# A nanobody against the FeoA-like domain

A leucine on one strand of the target stood at the center of this site, ringed by side chains from the nanobody's CDR1 and CDR3 loops. The target was a ferrous iron transporter FeoA-like domain-containing protein from Bacillota. All structures and effects described here came from comparing computed models, and none was measured.

Target sequence: MVQPWNLAALGEGESGYVISVSTHPALKHRLEDLGLIPGTRVTCMARSPAGDPCAYLIRGALIALRQADAREIALRPAQEWRG

Starting nanobody: QVQLVESGGALVQPGGSLRLSCAASGFTFSNYLMRWYRQAPGKEREWVAAILSGGRGITYEDSVKGRFTISRDDARNTVYLQMNSLKPEDTAVYYCAATNEEELFKDFGGPPRAHWGQGTQVTVSS

Structure prediction before any mutation:
């Protein structure tokens, strides 16, 4: 079985759907309050100039996450349509 | 003073099309991430689409993907939402929101601030 993606693997403009959130408990709680739960679509909106952190869109909310934390959020791929 | 003014909302039949506009003033529009939201009566406001500066990072909520297109014209300080194949479920007040891209990379402590417009009504009905 191929390992699922994680949130850190998304490039700018790419999306995935959450499988699990395995970050440390305080961060996990805060992310769940924003709606980051299994089935939620997440998009990488921008990478900082240094490549870390990145800004993500979660149900319309924008948050910055460091890549170390983003690696702990498992995703499945989504097809993206671009105009 | 930051201002966002939506326009273009109308009554249309199912299957029809509309183009919404959001005109911005009072800030450097080209530095801003722009988003569209909508809110149906009695429901929570929901995100529809987003576009980064320079047209990068375009993304859509699943139920509108393939039917709606977000775009921007930085020379006119305006973001657009082209809505095709409209359904009764698309009936809502549509809002634009602006967030300064310089604020996107703060340490996690909550979402960055957004400026909101007053909304434009879209009604899809026979």
């Amino acid at each position: 079985m191929v390992q699922p993606w994680n949130l850190a693997a998304l490039g700018e403009g790419e999306s995935g759907y959450v499988i699990s959130v395995s970050t440390h408990p305080a961060l996990k709680h805060r992310l769940e309050d924003l709606g980051l739960i299994p089935g939620t679509r997440v998009t990488c909106m921008a990478r900082s100039p240094a490549g870390d952190p990145c800004a993500y869109l979660i149900r319309g909310a924008l948050i910055a996450l460091r890549q170390a934390d983003a690696r702990e959020i498992a995703l499945r791929p989504a097809q993206e349509w671009r105009g | 003073q930051v201002q966002l003014v939506e326009s273009g909302g109308a009554l249309v039949q199912p299957g029809g099309s509309l183009r919404l506009s959001c005109a911005a003033s009072g800030f450097t529009f080209s530095n801003y991430l722009m988003r569209w939201y909508r809110q149906a009566p009695g429901k929570e406001r929901e995100w529809v689409a987003a576009i980064l500066s320079g047209g990068r990072g375009i993304t859509y909520e699943d139920s509108v993907k393939g039917r709606f297109t977000i775009s921007r014209d930085d020379a006119r300080n305006t973001v657009y939402l082209q809505m095709n194949s409209l359904k009764p479920e698309d009936t809502a007040v549509y809002y634009c929101a602006a967030t300064n891209e310089e604020e996107l990379f703060k340490d996690f402590g909550g979402p960055p601030r957004a400026h909101w417009g007053q909304g434009t009504q879209v009604t899809v009905s026979s």

That leucine was target Leu62. Numbering runs sequentially along each chain and follows no antibody scheme. Every mutation was in the binder, and each mutant was built on and compared with the working design, the best one up to that point.

## The CDR3 pocket

Arg35Leu + Phe105Arg replaced an arginine that hydrogen-bonded to the backbone of target Gly60 and lay against Leu62, and a phenylalanine seated among target Ala46, Arg47, Ser48, Pro53, Cys54 and Ala55. The mutant was predicted to bind far worse. No reliable binding arrangement emerged, so the loss of the hydrogen bond, the ring or both may have been responsible.

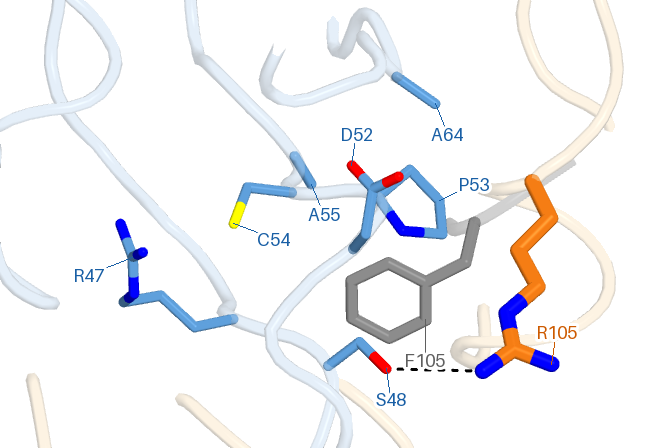
Phe105Arg, with the old side chain gray, the new one orange and target residues including Arg47, Pro53 and Ala55 blue. Throughout, dashed lines are the polar contacts of just the one model drawn; the discussion ignores those that don't recur across predictions.

Arg56Lys + Phe105Lys changed the same phenylalanine along with an arginine that formed a salt bridge to target Glu12. The calculation strongly disfavored it. The binder could not be placed with confidence. Lysine preserved the charge at 56, but would plausibly be costly to bury in the pocket around 105.

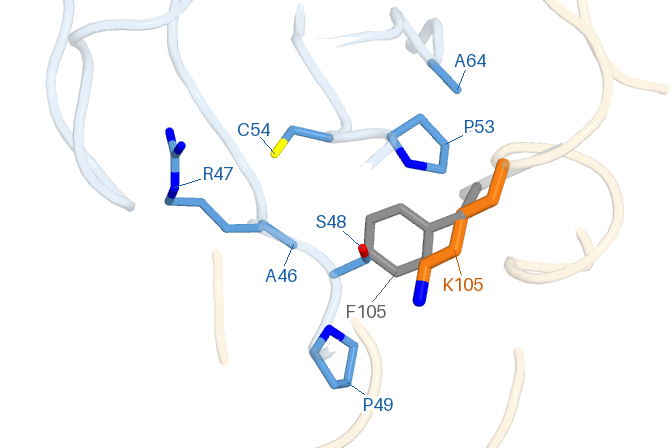
Phe105Lys among target Ala46, Arg47, Ser48 and Pro53.

In Phe105Asn + Gly109Trp, the pocket phenylalanine changed together with a glycine that grazed target Arg30. This pair came out far behind in the prediction, again without a dependable complex. Asparagine may have been too small and polar, or tryptophan too bulky for the loop.

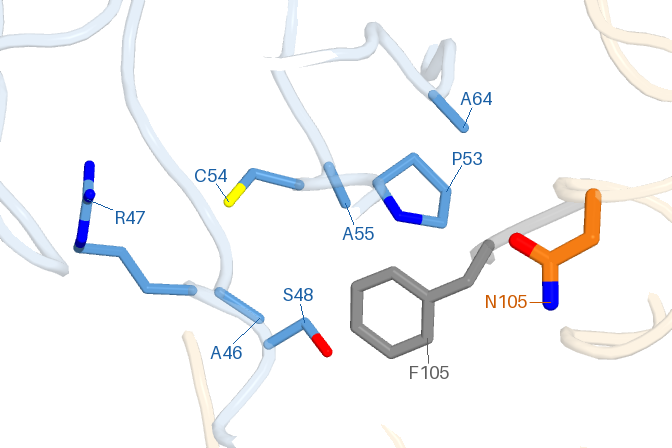
Phe105Asn with target Ala46, Pro53, Cys54 and Ala55.

## CDR2 and the flank of CDR3

Gly57Ala added a methyl group where the binder had only brushed target Met45. It was predicted to bind far better and became the working design. Ala57 rested against Met45, while binder Thr59 gave up its contact there. The methyl probably covered exposed hydrophobic surface, and replacing glycine may also have steadied CDR2.

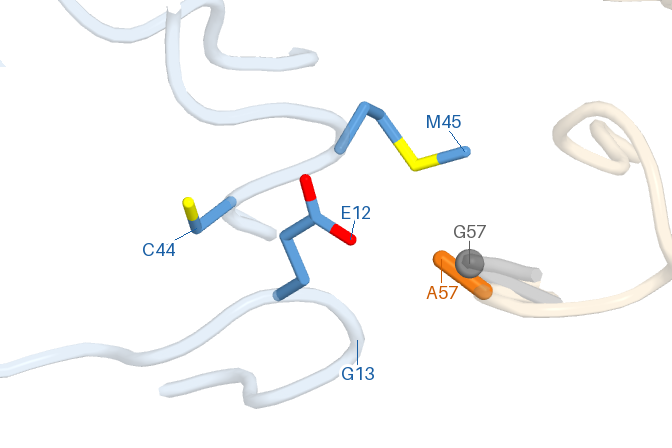
Gly57Ala beside target Glu12, Gly13, Cys44 and Met45.

Lys106Gln + Phe108Leu altered a lysine with no lasting target contact and a phenylalanine that now lay against target Pro53, Ala64 and Arg66, its backbone hydrogen-bonded to Arg30. Predicted binding stayed about the same, and the pair was not kept. Leu108 lacked the hydrogen bond but covered the same patch, suggesting that no aromatic ring was needed there.

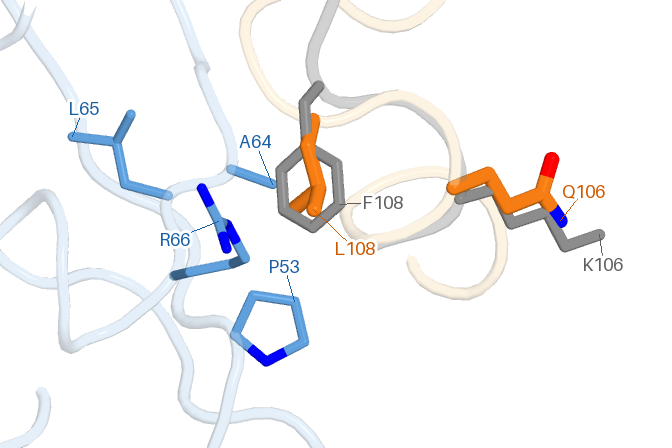
Phe108Leu and Lys106Gln with target Pro53, Ala64, Leu65 and Arg66.

Leu52Asn + Phe108Leu combined that change at 108 with the replacement of a leucine touching target Met45 and Ala46. The calculation favored this mutant, and both mutations were carried forward. Asn52 stayed against Met45 and hydrogen-bonded to its backbone and to target Glu12. Leu108 held its patch, binder Gly109 gained a backbone-to-backbone hydrogen bond with target Ala64, and binder Arg56 settled against Glu12. The added hydrogen bonds may explain the gain, although neither mutation was tested alone.

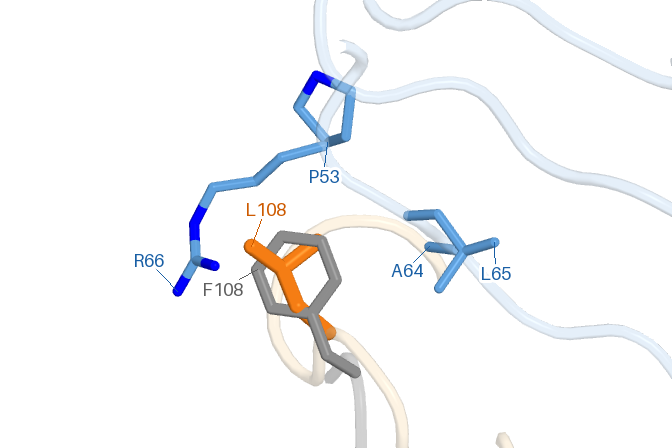
Phe108Leu beside target Pro53, Ala64, Leu65 and Arg66.

Asn52Tyr + Thr59Gln replaced the new asparagine and a threonine that hydrogen-bonded to target Thr43 and again touched Met45. The result was a far poorer predicted binder. Tyr52 lay on target Met45 and Ala46 without the asparagine's hydrogen bonds, while Gln59 bonded to target Ser15 and Thr43 and reached Leu57. The polar contacts lost at 52 were one possible cause.

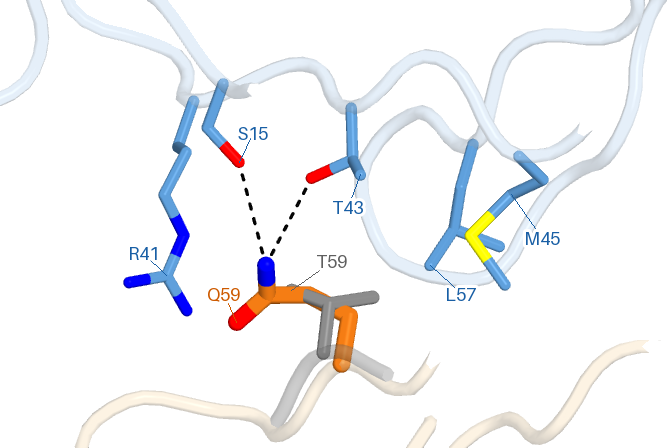
Thr59Gln with target Ser15, Arg41, Thr43 and Leu57.

## Around target Leu62

Arg35Gln + Gly109Glu changed the arginine that bonded to target Gly60 and touched Leu57 and Leu62, plus the glycine whose backbone bonded to target Arg30 and Ala64. It came out about level in the prediction and was set aside. Gln35 lost the leucine contacts but kept the Gly60 bond, and Glu109 kept only the Arg30 bond. A neutral hydrogen-bond donor thus seemed adequate at 35.

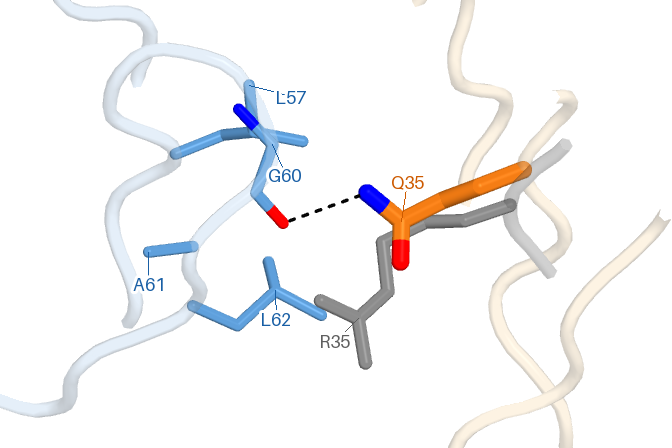
Arg35Gln facing target Leu57, Gly60, Ala61 and Leu62.

Thr99Ala + Glu101Tyr exchanged a threonine resting on target Leu62 and a glutamate just within reach of target Ala46. This mutant was expected to be a weaker binder. Tyr101 made fuller contact with Ala46, but Ala99 hardly reached Leu62, and binder Arg35 no longer lay against it. Uncovering the central leucine may have outweighed the new contact.

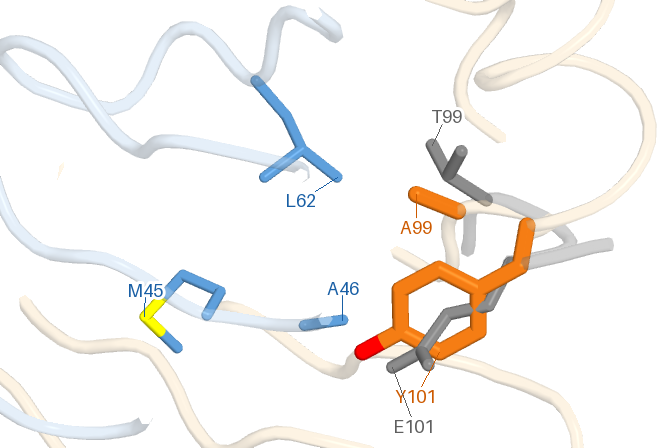
Glu101Tyr and Thr99Ala near target Met45, Ala46 and Leu62.

Ala50Leu + Pro112Ile enlarged an alanine that skimmed target Met45 and Leu57 and replaced a proline lying on Leu62. The pair was predicted to bind worse. Leu50 met all of those target residues, but Ile112 made no stable contact. Binder Arg35 also lost its Gly60 bond, and binder Asn52 its packing on Met45, so the extra bulk may have displaced its neighbors.

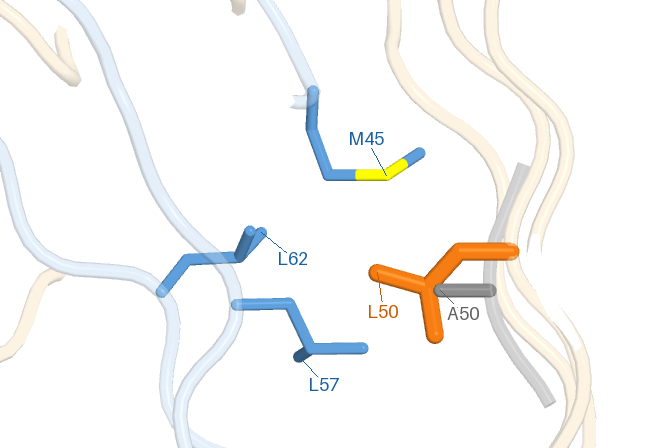
Ala50Leu with target Met45, Leu57 and Leu62.

## The Glu12 edge and the CDR3 loop

Arg56Ala + Pro112Val removed the arginine paired with target Glu12 and the proline on Leu62. The calculation showed no real preference, and the working design stood. Ala56 only brushed target Gly13 and Val112 only brushed Leu62, while binder Ala57 gained contact with Glu12. Neither the salt bridge nor the proline appeared essential.

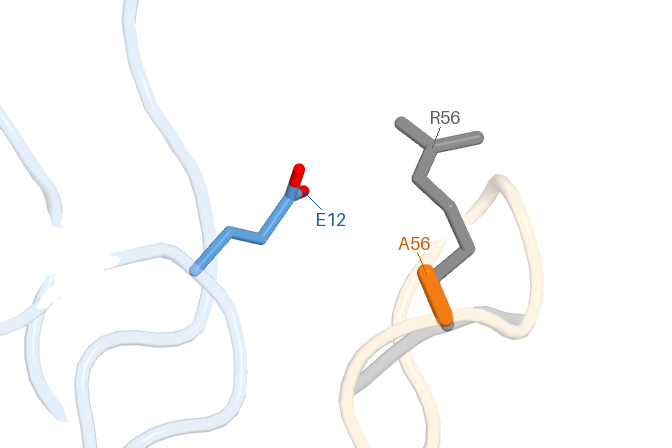
Arg56Ala beside target Glu12.

Ala57Met + Phe105His changed the alanine on target Met45 and the phenylalanine in the pocket. It fell far behind in the prediction. Met57 spread over target Glu12, Gly13 and Met45, binder Thr59 lost its bond to Thr43, and His105 retained only Pro53 of the pocket contacts. A poorly filled pocket, crowding in CDR2 or both could account for this.

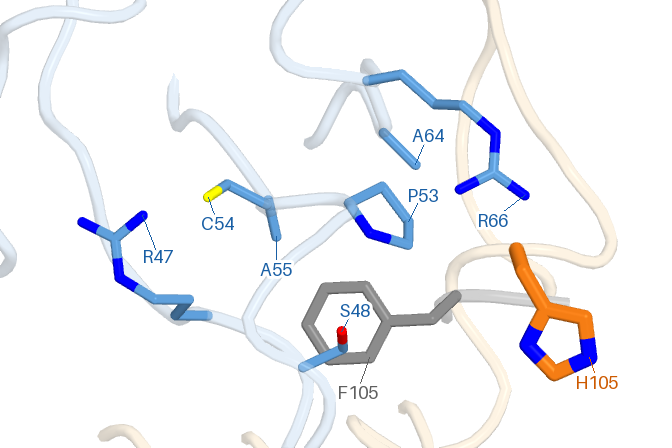
Phe105His among target Arg47, Ser48, Pro53 and Ala55.

Pro111Glu put a charge in place of a proline that had no persistent contact with the target. Predicted binding was essentially unchanged, and the mutation was dropped. Glu111 only grazed target Leu34, as might be expected of a position on the rim.

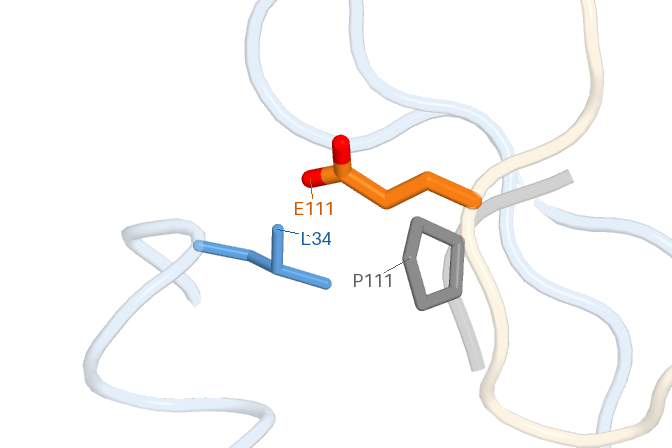
Pro111Glu near target Leu34.

Arg56Tyr + Asp107Gly replaced the salt-bridge partner of target Glu12 and an aspartate that by then had no regular partner. This was a better predicted binder and became the working design. Tyr56 lay against Glu12 and hydrogen-bonded to it, while binder Asn52 lost its own Glu12 bond. Binder Leu104 gained contact with target Ile63 and Ala64, and binder Leu108 with Leu65. The tyrosine may have suited the glutamate, or glycine may have let CDR3 settle closer; their contributions could not be separated.

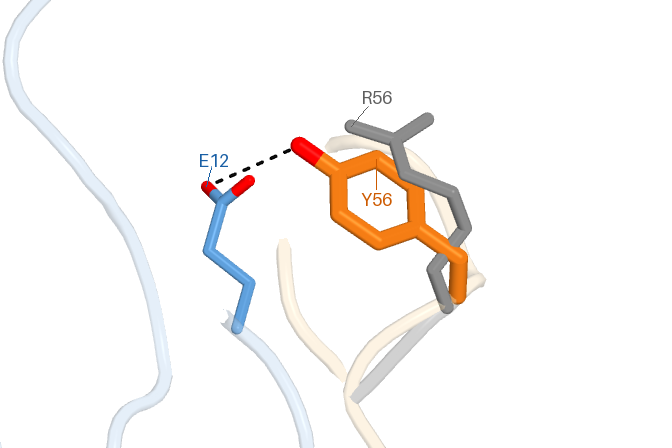
Arg56Tyr next to target Glu12.

Asn52Arg lengthened the residue that touched target Met45 and bonded to its backbone. The mutant was expected to be a much weaker binder. Arg52 kept those contacts, reached target Ala46 and formed a salt bridge with Glu12, but binder Tyr56 lost its hold on Glu12 and binder Leu104 left Ile63. The long side chain probably competed with the tyrosine, costing more than the salt bridge returned.

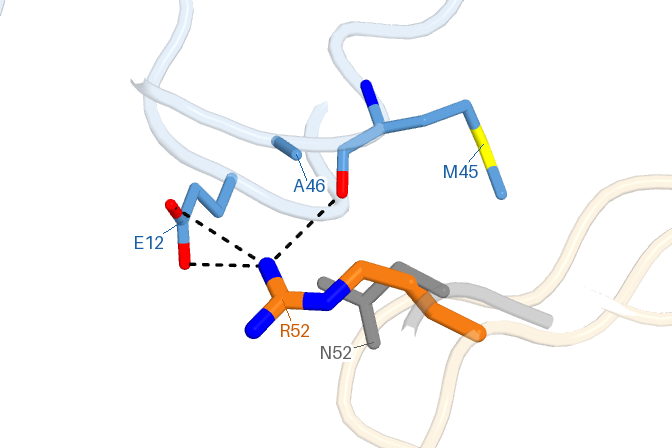
Asn52Arg with target Glu12, Met45 and Ala46.

## The Gly60 loop and the Met45 strand

Arg35Phe placed a ring where arginine had bonded to the backbone of target Gly60 and leaned on Leu62. It was disfavored by the calculation. Phe35 still touched Leu62 but could not donate the hydrogen bond, and binder Leu33 lost contact with target Met45. Since glutamine had kept the Gly60 bond and been tolerated, that bond was the likely difference.

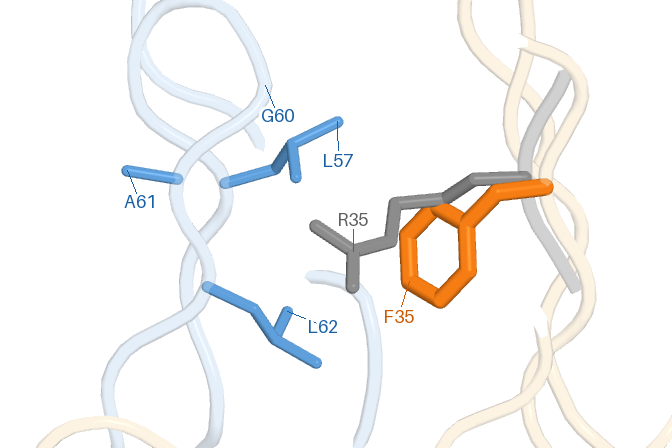
Arg35Phe beside target Leu57, Gly60, Ala61 and Leu62.

Ile51Tyr changed an isoleucine in only marginal contact with target Met45. It was predicted to bind far worse. Tyr51 was just as marginal, and binder Leu104 lost target Ile63 and Ala64. The local contacts did not explain so large an effect. This isoleucine usually points into a nanobody's core, so tyrosine may have distorted the base of CDR2.

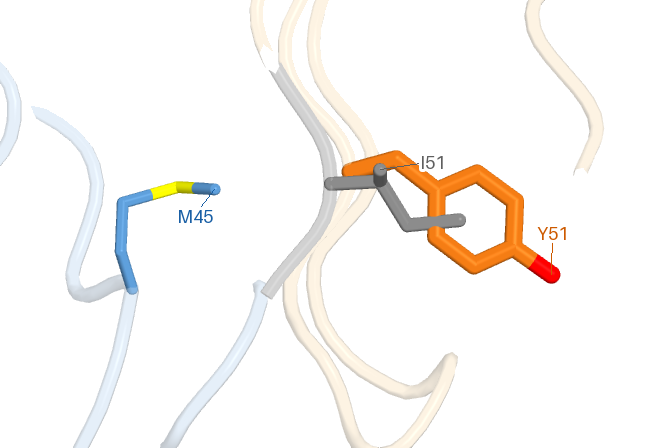
Ile51Tyr near target Met45.

Ala57Tyr + Phe105Trp enlarged both the alanine lying on target Glu12 and Met45 and the ring in the pocket. The calculation heavily disfavored the pair. Both new residues kept the old contacts, with Tyr57 adding target Gly13 and Trp105 adding Ala64. However, binder Tyr56 lost Glu12 and binder Thr59 lost its Thr43 bond. That bond had also disappeared in the Ala57Met mutant, suggesting crowding in CDR2, though a strained fit of tryptophan remained possible.

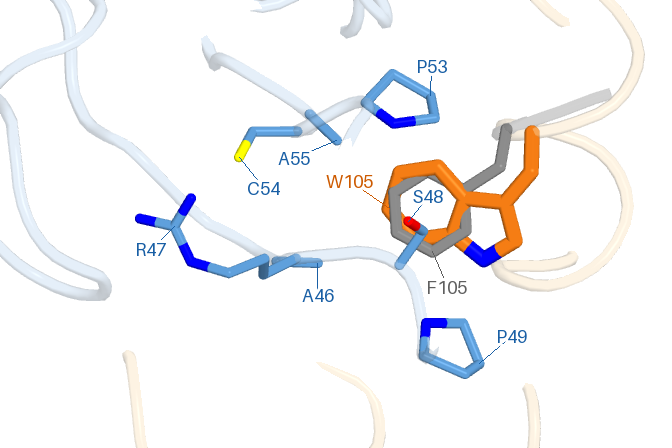
Phe105Trp among target Ala46, Arg47, Pro49 and Pro53.

Thr59Gln alone replaced a threonine that hydrogen-bonded to target Arg41 and Thr43 and touched Met45. It came out roughly even in the prediction and was not adopted. Gln59 bonded to target Ser15 and Thr43 and lay against Arg41, Thr43 and Leu57, apparently a fair exchange. This pointed to tyrosine as the liability in Asn52Tyr + Thr59Gln, although the working design had changed since then.

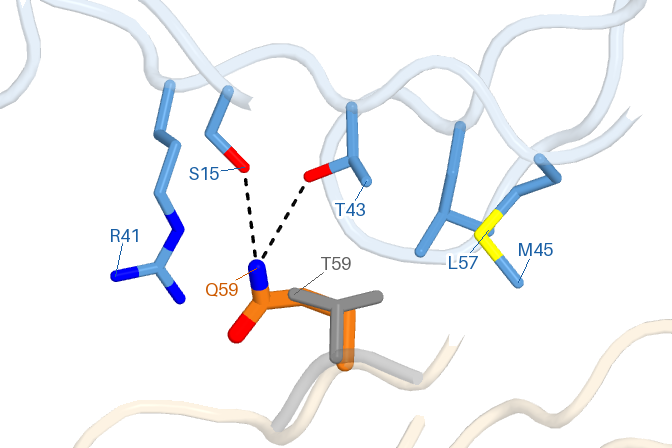
Thr59Gln beside target Ser15, Arg41, Thr43 and Leu57.

## The whole interface

The best design carried Leu52Asn + Arg56Tyr + Gly57Ala + Asp107Gly + Phe108Leu. It was predicted to bind far better than the starting nanobody, and its interface was modelled with confidence.

Final nanobody: QVQLVESGGALVQPGGSLRLSCAASGFTFSNYLMRWYRQAPGKEREWVAAINSGGYAITYEDSVKGRFTISRDDARNTVYLQMNSLKPEDTAVYYCAATNEEELFKGLGGPPRAHWGQGTQVTVSS

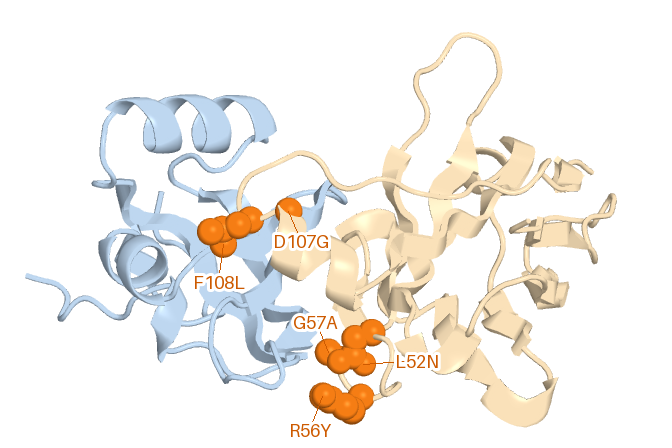
The final complex, with the target pale blue, the binder pale orange and side chains that differ from the start as orange spheres.

In CDR2, the predictions favored compact side chains against target Met45: alanine at binder position 57, the only gain traced to a single mutation, and asparagine at 52 to bond with the target backbone. Tyrosine at 56 suited target Glu12 without a salt bridge, and either threonine or glutamine at 59 supplied the bond to target Thr43.

At the center, they favored a hydrogen-bond donor at binder position 35 for target Gly60, with binder Leu33, Thr99 and Leu104 covering target Leu62. In CDR3, leucine sufficed at 108, and the best design had glycines on either side of it. Phenylalanine remained the choice for the pocket at 105: every mutant that replaced it was predicted to bind far worse, although each also carried a second mutation.

The predictions argued against large side chains at binder positions 51 and 52 and a nonpolar one at 35. Less directly, they argued against bulk at 50 and 57. Added contacts tended to be disfavored when they came at the expense of a neighbor's hydrogen bond and crowded CDR2.